# Substitutions in a nanobody against a RidA family protein

A glutamine stood at the heart of this site on a RidA family protein from the Bacteroidota/Chlorobiota group, midway along a helix and surrounded by charged and hydrophobic neighbours. Every structure and binding effect described here came from computational prediction, and none was measured.

Target sequence: MKKIITTEAPIPAGHYSQAICCQGLVFVAGQLPLDPSTGKMIEGDVEAQVRQTIQNVESILLASNSGLDHVLKSTIYIPDISYWPEVNRVYGECFGDHKPARAVIPCGPLHYGAALEMEVIAREAIE

Starting nanobody: QVQLQESGGGLVQAGGSLRLSCAASGRTSIIHIVGWFRKAPGKEREFVAAINLNNGRTYYADSVKGRFAFSRDNAKNTVYLQMNSLKPEDTAVYYCVASRSRVLTNPKPSKFDYWGQGTQVTVSS

Co-folded model of the target and the binder:
């Protein structure tokens, strides 16, 4: 079992790892649209928050010998179902032709008033 | 590995134009963003511009918006940066950079895995 840490994604503010790797699988902790350099919530609309959140996920995956193309399952939490169309659009732009198994889940308010939180399960790249 | 080779630098008078080229070779399928940083004497490396190779989205530093523009030749794995209305403050070594990331929100040197050797651009007054 390997714990992942990178300064290219927000440093954990609580009792969790950015990711855990085990048996060729990568479990990425829920990511919020925080700026990795400041640890603060970005200023921006839903699109900007989706891009930052996916970038944080991607940074952790790259540090884990993985990448967006290796995501198996993605789970996205949104506090307002009206965000779904824009979240779906921007998510699709970021993942391109790769279509992970996905759930988008309406939830209550997220930390920092975030528009979304995202977690993924991926595989390590096969050399 | 990915190798980046810049060309097109040189000496130009203020108000003139130059076109930088960056040719990528090696495992180019793993890079998704190509761009440029510059380093002037006594200054830190500064982001100039980047392009997402998958969707064509471009990013420009405020100091170069409206003056610099990307184009590319996919058959040659080459991107071009057209630099117009050059100013003395554009004088720097320009580095082609590339990233394995598909998403770019805040361009920092650490987000770019591959760096070229640099090409000198000198703008005389």
């Amino acid at each position: 079992m390997k714990k992942i840490i990178t300064t290219e994604a927000p440093i954990p503010a609580g009792h969790y790892s950015q990711a855990i790797c085990c048996q060729g699988l990568v479990f990425v902790a829920g990511q919020l649209p925080l700026d990795p350099s400041t640890g603060k919530m970005i200023e921006g609309d839903v699109e900007a928050q989706v891009r930052q959140t996916i970038q944080n996920v991607e940074s952790i995956l790259l540090a884990s010998n993985s990448g967006l193309d290796h995501v198996l399952k993605s789970t996205i939490y949104i506090p307002d179902i009206s965000y779904w169309p824009e979240v779906n659009r921007v998510y699709g732009e970021c993942f391109g032709d790769h279509k992970p198994a996905r759930a988008v889940i309406p939830c209550g308010p997220l930390h920092y008033g975030a528009a979304l939180e995202m977690e993924v399960i991926a595989r390590e790249a096969i050399e | 590995q990915v190798q980046l080779q810049e060309s097109g630098g040189g000496l130009v008078q203020a108000g003139g134009s130059l076109r930088l080229s960056c040719a990528a070779s090696g495992r180019t399928s793993i890079i998704h963003i190509v761009g440029w940083f510059r380093k002037a004497p006594g200054k830190e490396r500064e982001f100039v511009a980047a392009i997402n190779l998958n969707n064509g989205r471009t990013y420009y530093a405020d100091s170069v918006k409206g003056r610099f523009a990307f184009s590319r030749d996919n058959a040659k794995n080459t991107v071009y940066l057209q630099m117009n209305s050059l100013k003395p403050e554009d004088t720097a070594v320009y580095y082609c950079v590339a990233s394995r990331s598909r998403v770019l929100t805040n361009p920092k040197p650490s987000k770019f895995d591959y760096w070229g050797q640099g090409t000198q651009v000198t703008v005389s007054s």

That glutamine was the target's Q55, and the nanobody's CDR3 loop lay across it with V103 and T105. Also in CDR3, R100 rested on target L62, R102 paired with target D69, and S110 and K111 reached target E8 in a loop. From CDR2, R57 formed a salt bridge with target E47.

Numbering runs sequentially along each chain, without an antibody scheme. All substitutions were in the nanobody, and each mutant was compared with the baseline, the best design up to that point.

## R102->H

The predicted effect of R102->H was neutral, so the baseline stayed. Arginine had made a salt bridge with target D69 and a hydrogen bond to the backbone of F95. Histidine gave these up but hydrogen-bonded to E58 and D69, packed against E58 and kept the contact with L68. A shorter polar side chain apparently suited this acidic patch about equally well.

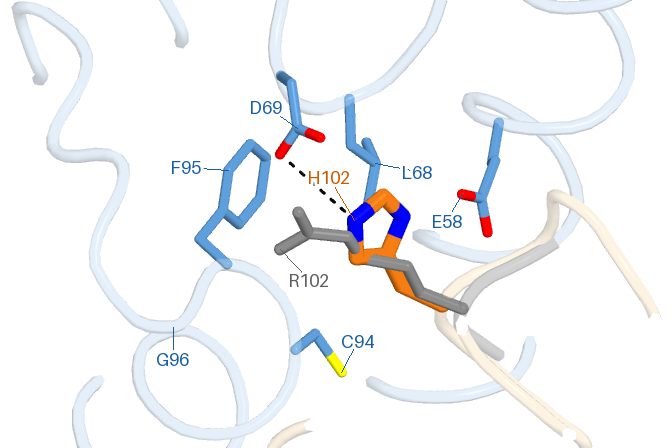
R102->H beside target E58, L68, D69 and F95, with the old side chain gray, the new one orange and target residues blue. Here and below, any dashes link polar atoms that lie close in one sampled model; the text counts only contacts that most of the models share.

## S110->T

S110->T made no real predicted difference and was not kept. Both side chains offered a hydroxyl to target E8, and threonine's extra methyl found no new partner. Elsewhere, nanobody R57 gained a salt bridge with target E93, without evident benefit.

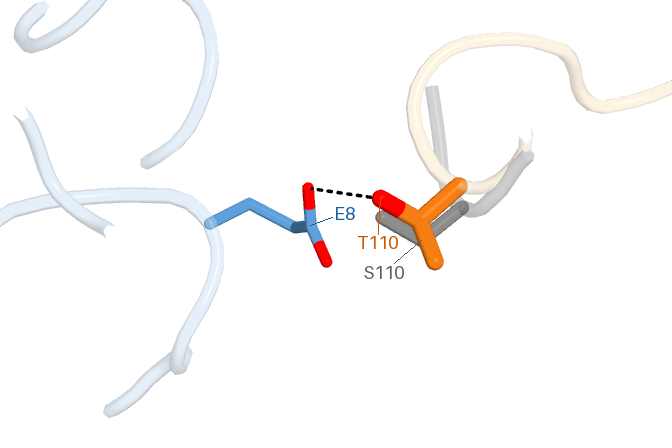
S110->T next to target E8.

## S101->M

For S101->M, the predicted effect was positive, and this mutant became the baseline. Serine had only grazed target E58 and L62, whereas methionine lay against Q55, E58, S59 and L62. Its long, flexible side chain probably covered helix surface that serine could not reach, including the leucine and the carbon stems of the polar residues. A backbone hydrogen bond to Q55 also shifted from nanobody V103 to T105.

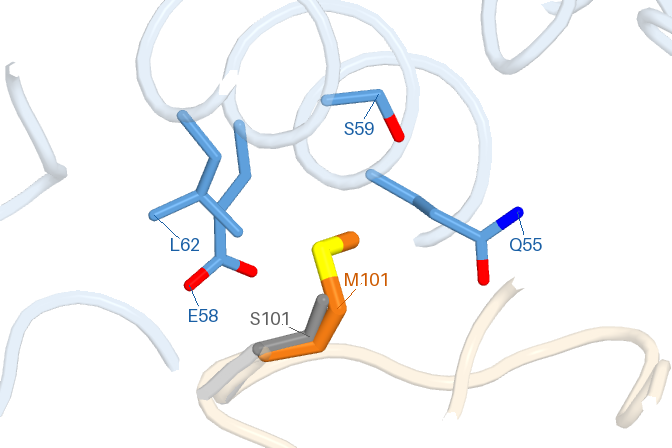
S101->M among target Q55, E58, S59 and L62.

## T105->V

T105->V had a positive predicted effect and was carried forward. Threonine had hydrogen-bonded to target Q52 and Q55. Valine, similar in shape but with a methyl replacing the hydroxyl, lost those bonds and packed against R51, Q52 and Q55, keeping the backbone bond to Q55. Burying a hydroxyl means stripping away its water, and the bonds may not have repaid that cost.

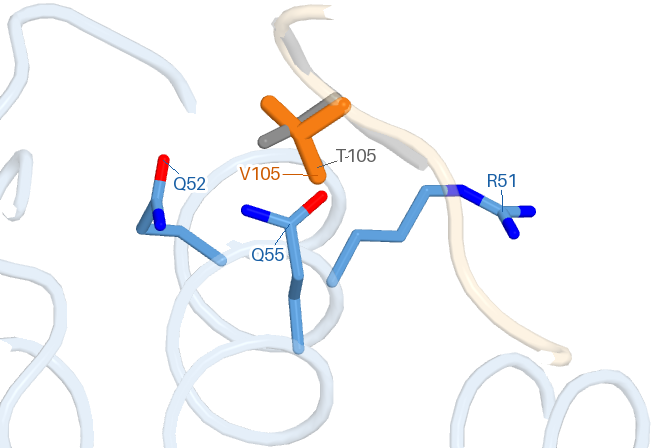
T105->V against target R51, Q52 and Q55.

## R100->W + R102->Y

The predicted effect of R100->W + R102->Y was strongly negative, and the pair was discarded. R100 had rested on target L62, while R102 had engaged E58, L68 and D69. The mutant could not be placed reliably on the target, so its contacts were unknown. Two bulky rings and the loss of two positive charges may have suited this acidic region poorly, but neither substitution could be blamed individually.

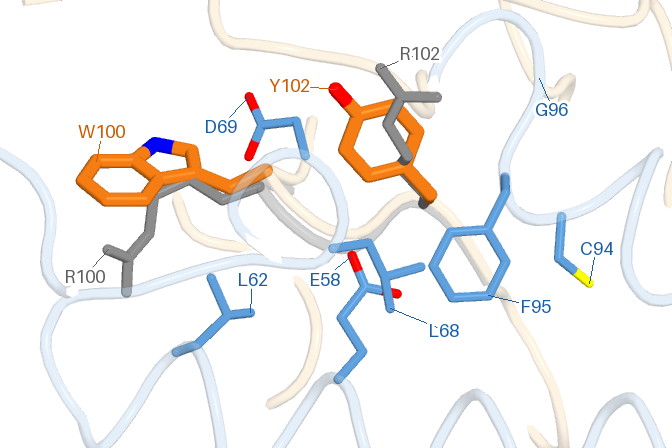
R100->W + R102->Y with target E58, L62, L68 and D69.

## R102->H + K111->R

Together, R102->H + K111->R gave a positive predicted effect, and both entered the baseline. Histidine again traded the salt bridge with target D69 for hydrogen bonds to E58 and D69. R111 preserved lysine's salt bridge with E8 and its hydrogen bonds to S59 and the E8 backbone, and added packing against Q55.

Arginine's broad, flat tip can bond and pack at once. The neutral result for R102->H alone hinted that R111 mattered, but that came from an earlier baseline, and K111->R was never tested by itself.

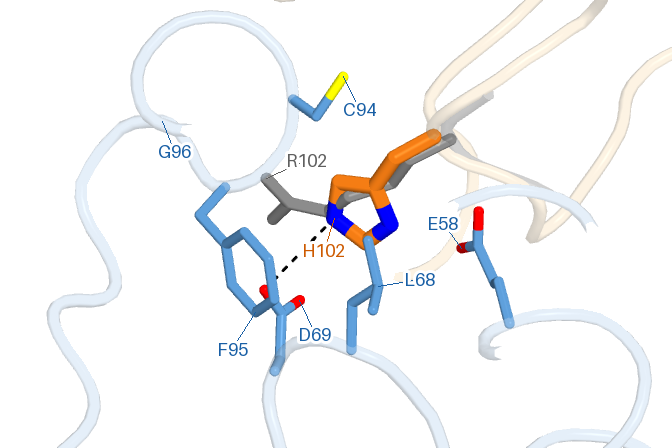
The R102->H substitution of this pair, near target E58, L68 and D69.

## S110->H

With S110->H, the predicted effect was negligible, and serine stayed. Histidine hydrogen-bonded to target E8, as serine and threonine had, suggesting that the position accepted polar side chains of different sizes. Nanobody K108 lost a salt bridge with E8, and V103 a contact with target I54, at no clear net cost.

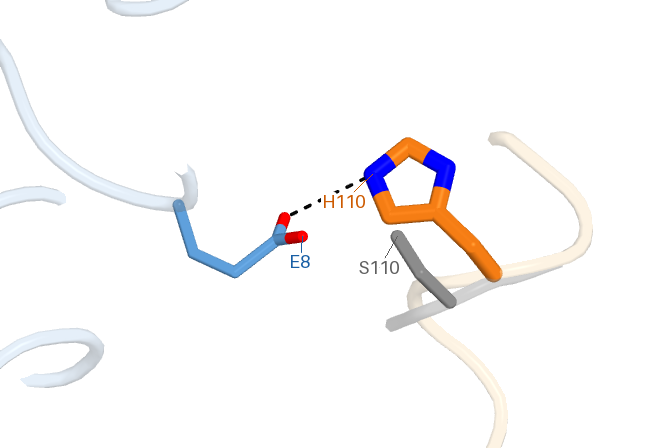
S110->H beside target E8.

## K108->T

K108->T came out neutral in the prediction and was not adopted. Lysine's salt bridge with target E8 gave way to a glancing contact from threonine. That bridge was probably dispensable, perhaps because nanobody S110 and R111 already engaged the same glutamate.

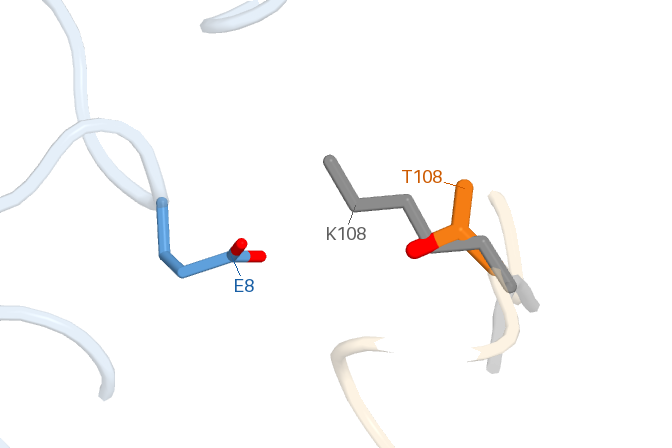
K108->T near target E8.

## R57->Y + L104->D

R57->Y + L104->D had a large negative predicted effect, leaving the baseline in place. R57 had paired with target E47 and packed against R51 despite their like charges, whereas tyrosine found no stable partner. Aspartate at 104, like leucine, only brushed Q55. Nanobody R100 also lost target L62, and R111 lost Q55 and S59. The missing salt bridge, a disturbed CDR3 or both could have been responsible.

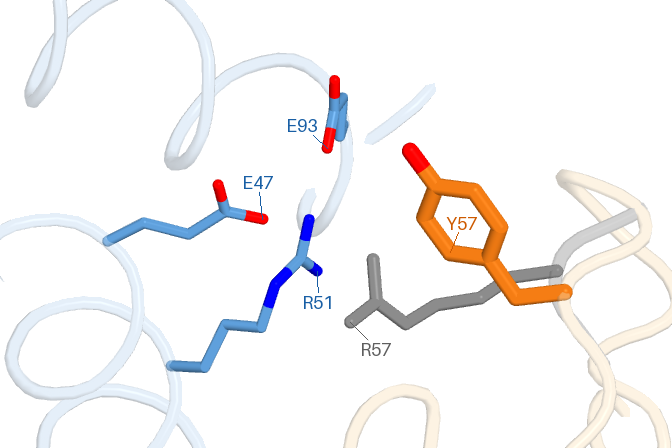
The R57->Y substitution of this pair, with target E47, R51 and E93.

## L104->P

The prediction for L104->P was sharply negative, so leucine remained. Neither residue did more than graze target Q55. Nanobody V103 lost its packing on I54, although it and R111 gained hydrogen bonds to Q55. These small shifts did not explain so large a drop. Leucine may have supported the loop's shape in a way that proline, which restricts the backbone, could not.

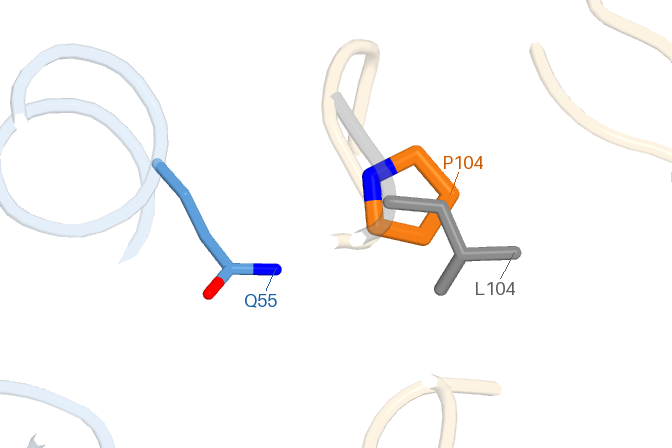
L104->P beside target Q55.

## N106->Y

N106->Y was rejected, its predicted effect being negative. Asparagine had lightly touched target D35 and Q55. Tyrosine extended to I42 and Q52 as well, but all its contacts remained faint. The ring seemed to add bulk without finding a surface to settle on, though the contacts gave no clear cause for the loss.

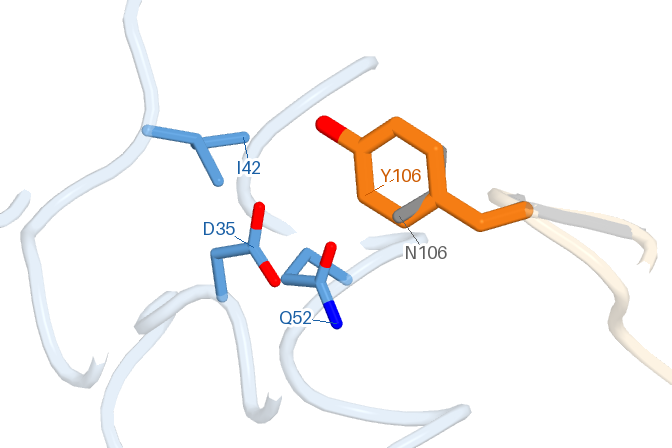
N106->Y near target D35, I42 and Q52.

## V103->Y

For V103->Y, the predicted effect was heavily negative, and valine stayed. Valine had nestled among target R51, I54, Q55 and C94, with its backbone hydrogen-bonded to E58. Tyrosine kept only R51. The loss spread, as nanobody R57 let go of E47, H102 lost its bond to D69 and V105 lost R51. The ring was probably too large for this hydrophobic recess and displaced the loop.

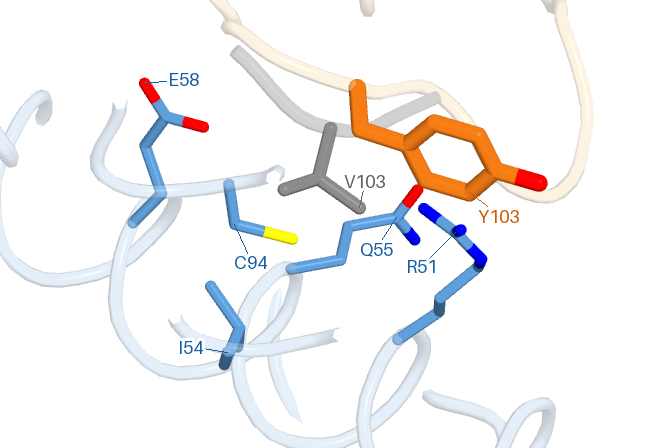
V103->Y among target R51, I54, Q55, E58 and C94.

## L104->Q

L104->Q produced a strongly negative predicted effect and was dropped. Glutamine touched the target more than leucine had, hydrogen-bonding to Q52 and packing on Q55, but nanobody M101 and R111 both lost their packing on Q55. All three replacements at 104 had fared badly, two of them on their own. This suggested that leucine helped position its neighbours, a role that a list of target contacts would miss.

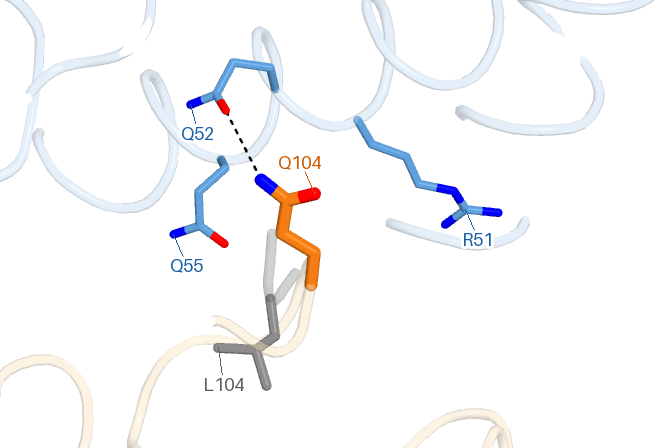
L104->Q with target R51, Q52 and Q55.

## R57->Y + H102->F

The predicted effect was markedly negative for R57->Y + H102->F, and neither was kept. Tyrosine lost the salt bridge with target E47 and merely skimmed E93. Phenylalanine packed against E58, L68 and D69 but had no polar atoms to reproduce histidine's side-chain hydrogen bonds. Nanobody V103 also lost target R51 and I54. Both substitutions removed partners for acidic residues, a plausible cause, but their shares could not be separated.

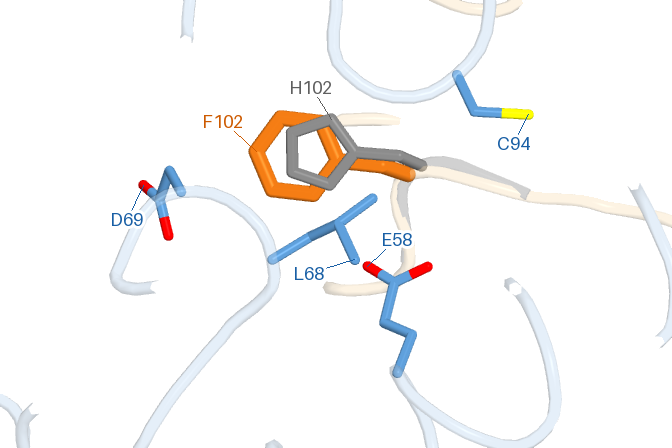
The H102->F substitution of this pair, beside target E58, L68 and D69.

## N106->R

N106->R left the prediction essentially unchanged, and asparagine was retained. Arginine turned a faint contact with target D35 into a salt bridge. With tyrosine unfavourable and arginine neutral, this position seemed to offer little, perhaps because water competes well for charges at the edge of an interface.

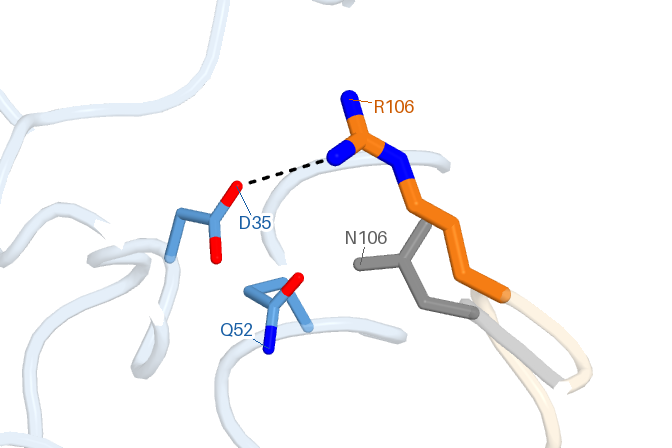
N106->R near target D35 and Q52.

## The best design

The best design carried S101->M + R102->H + T105->V + K111->R. It was predicted to be far better than the starting nanobody, although confidence in its modelled interface was only moderate.

Final nanobody: QVQLQESGGGLVQAGGSLRLSCAASGRTSIIHIVGWFRKAPGKEREFVAAINLNNGRTYYADSVKGRFAFSRDNAKNTVYLQMNSLKPEDTAVYYCVASRMHVLVNPKPSRFDYWGQGTQVTVSS

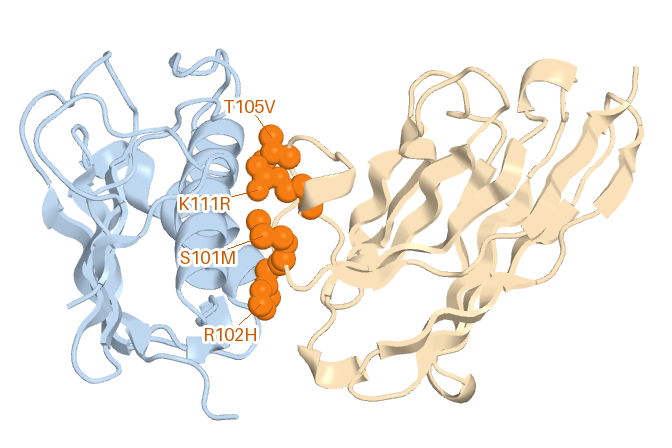
The whole final complex, with the target pale blue, the nanobody pale orange and side chains that differ from the start as orange spheres.

## What this target wants from a binder

The predictions favoured close nonpolar packing along the target helix around Q55, despite its polar character. That meant a long, flexible methionine at nanobody position 101 reaching L62, a compact valine at 103 against I54 and C94, and valine over threonine at 105. Leucine was preferred at 104, probably for the loop's shape.

Around this core, the favoured designs gave the target's acids polar or positive partners: histidine or arginine at 102 for E58 and D69, arginine at 111 for E8, and arginine at 57 for E47. The evidence for both arginines came only from paired substitutions. Positions 108 and 110 tolerated the changes tried, and an added salt bridge at 106 brought no predicted gain.

The predictions argued against replacing L104 and against tyrosine at 103 or 106. Mutants with tyrosine, phenylalanine or tryptophan at 57, 100 or 102 also fared badly, though each carried two substitutions.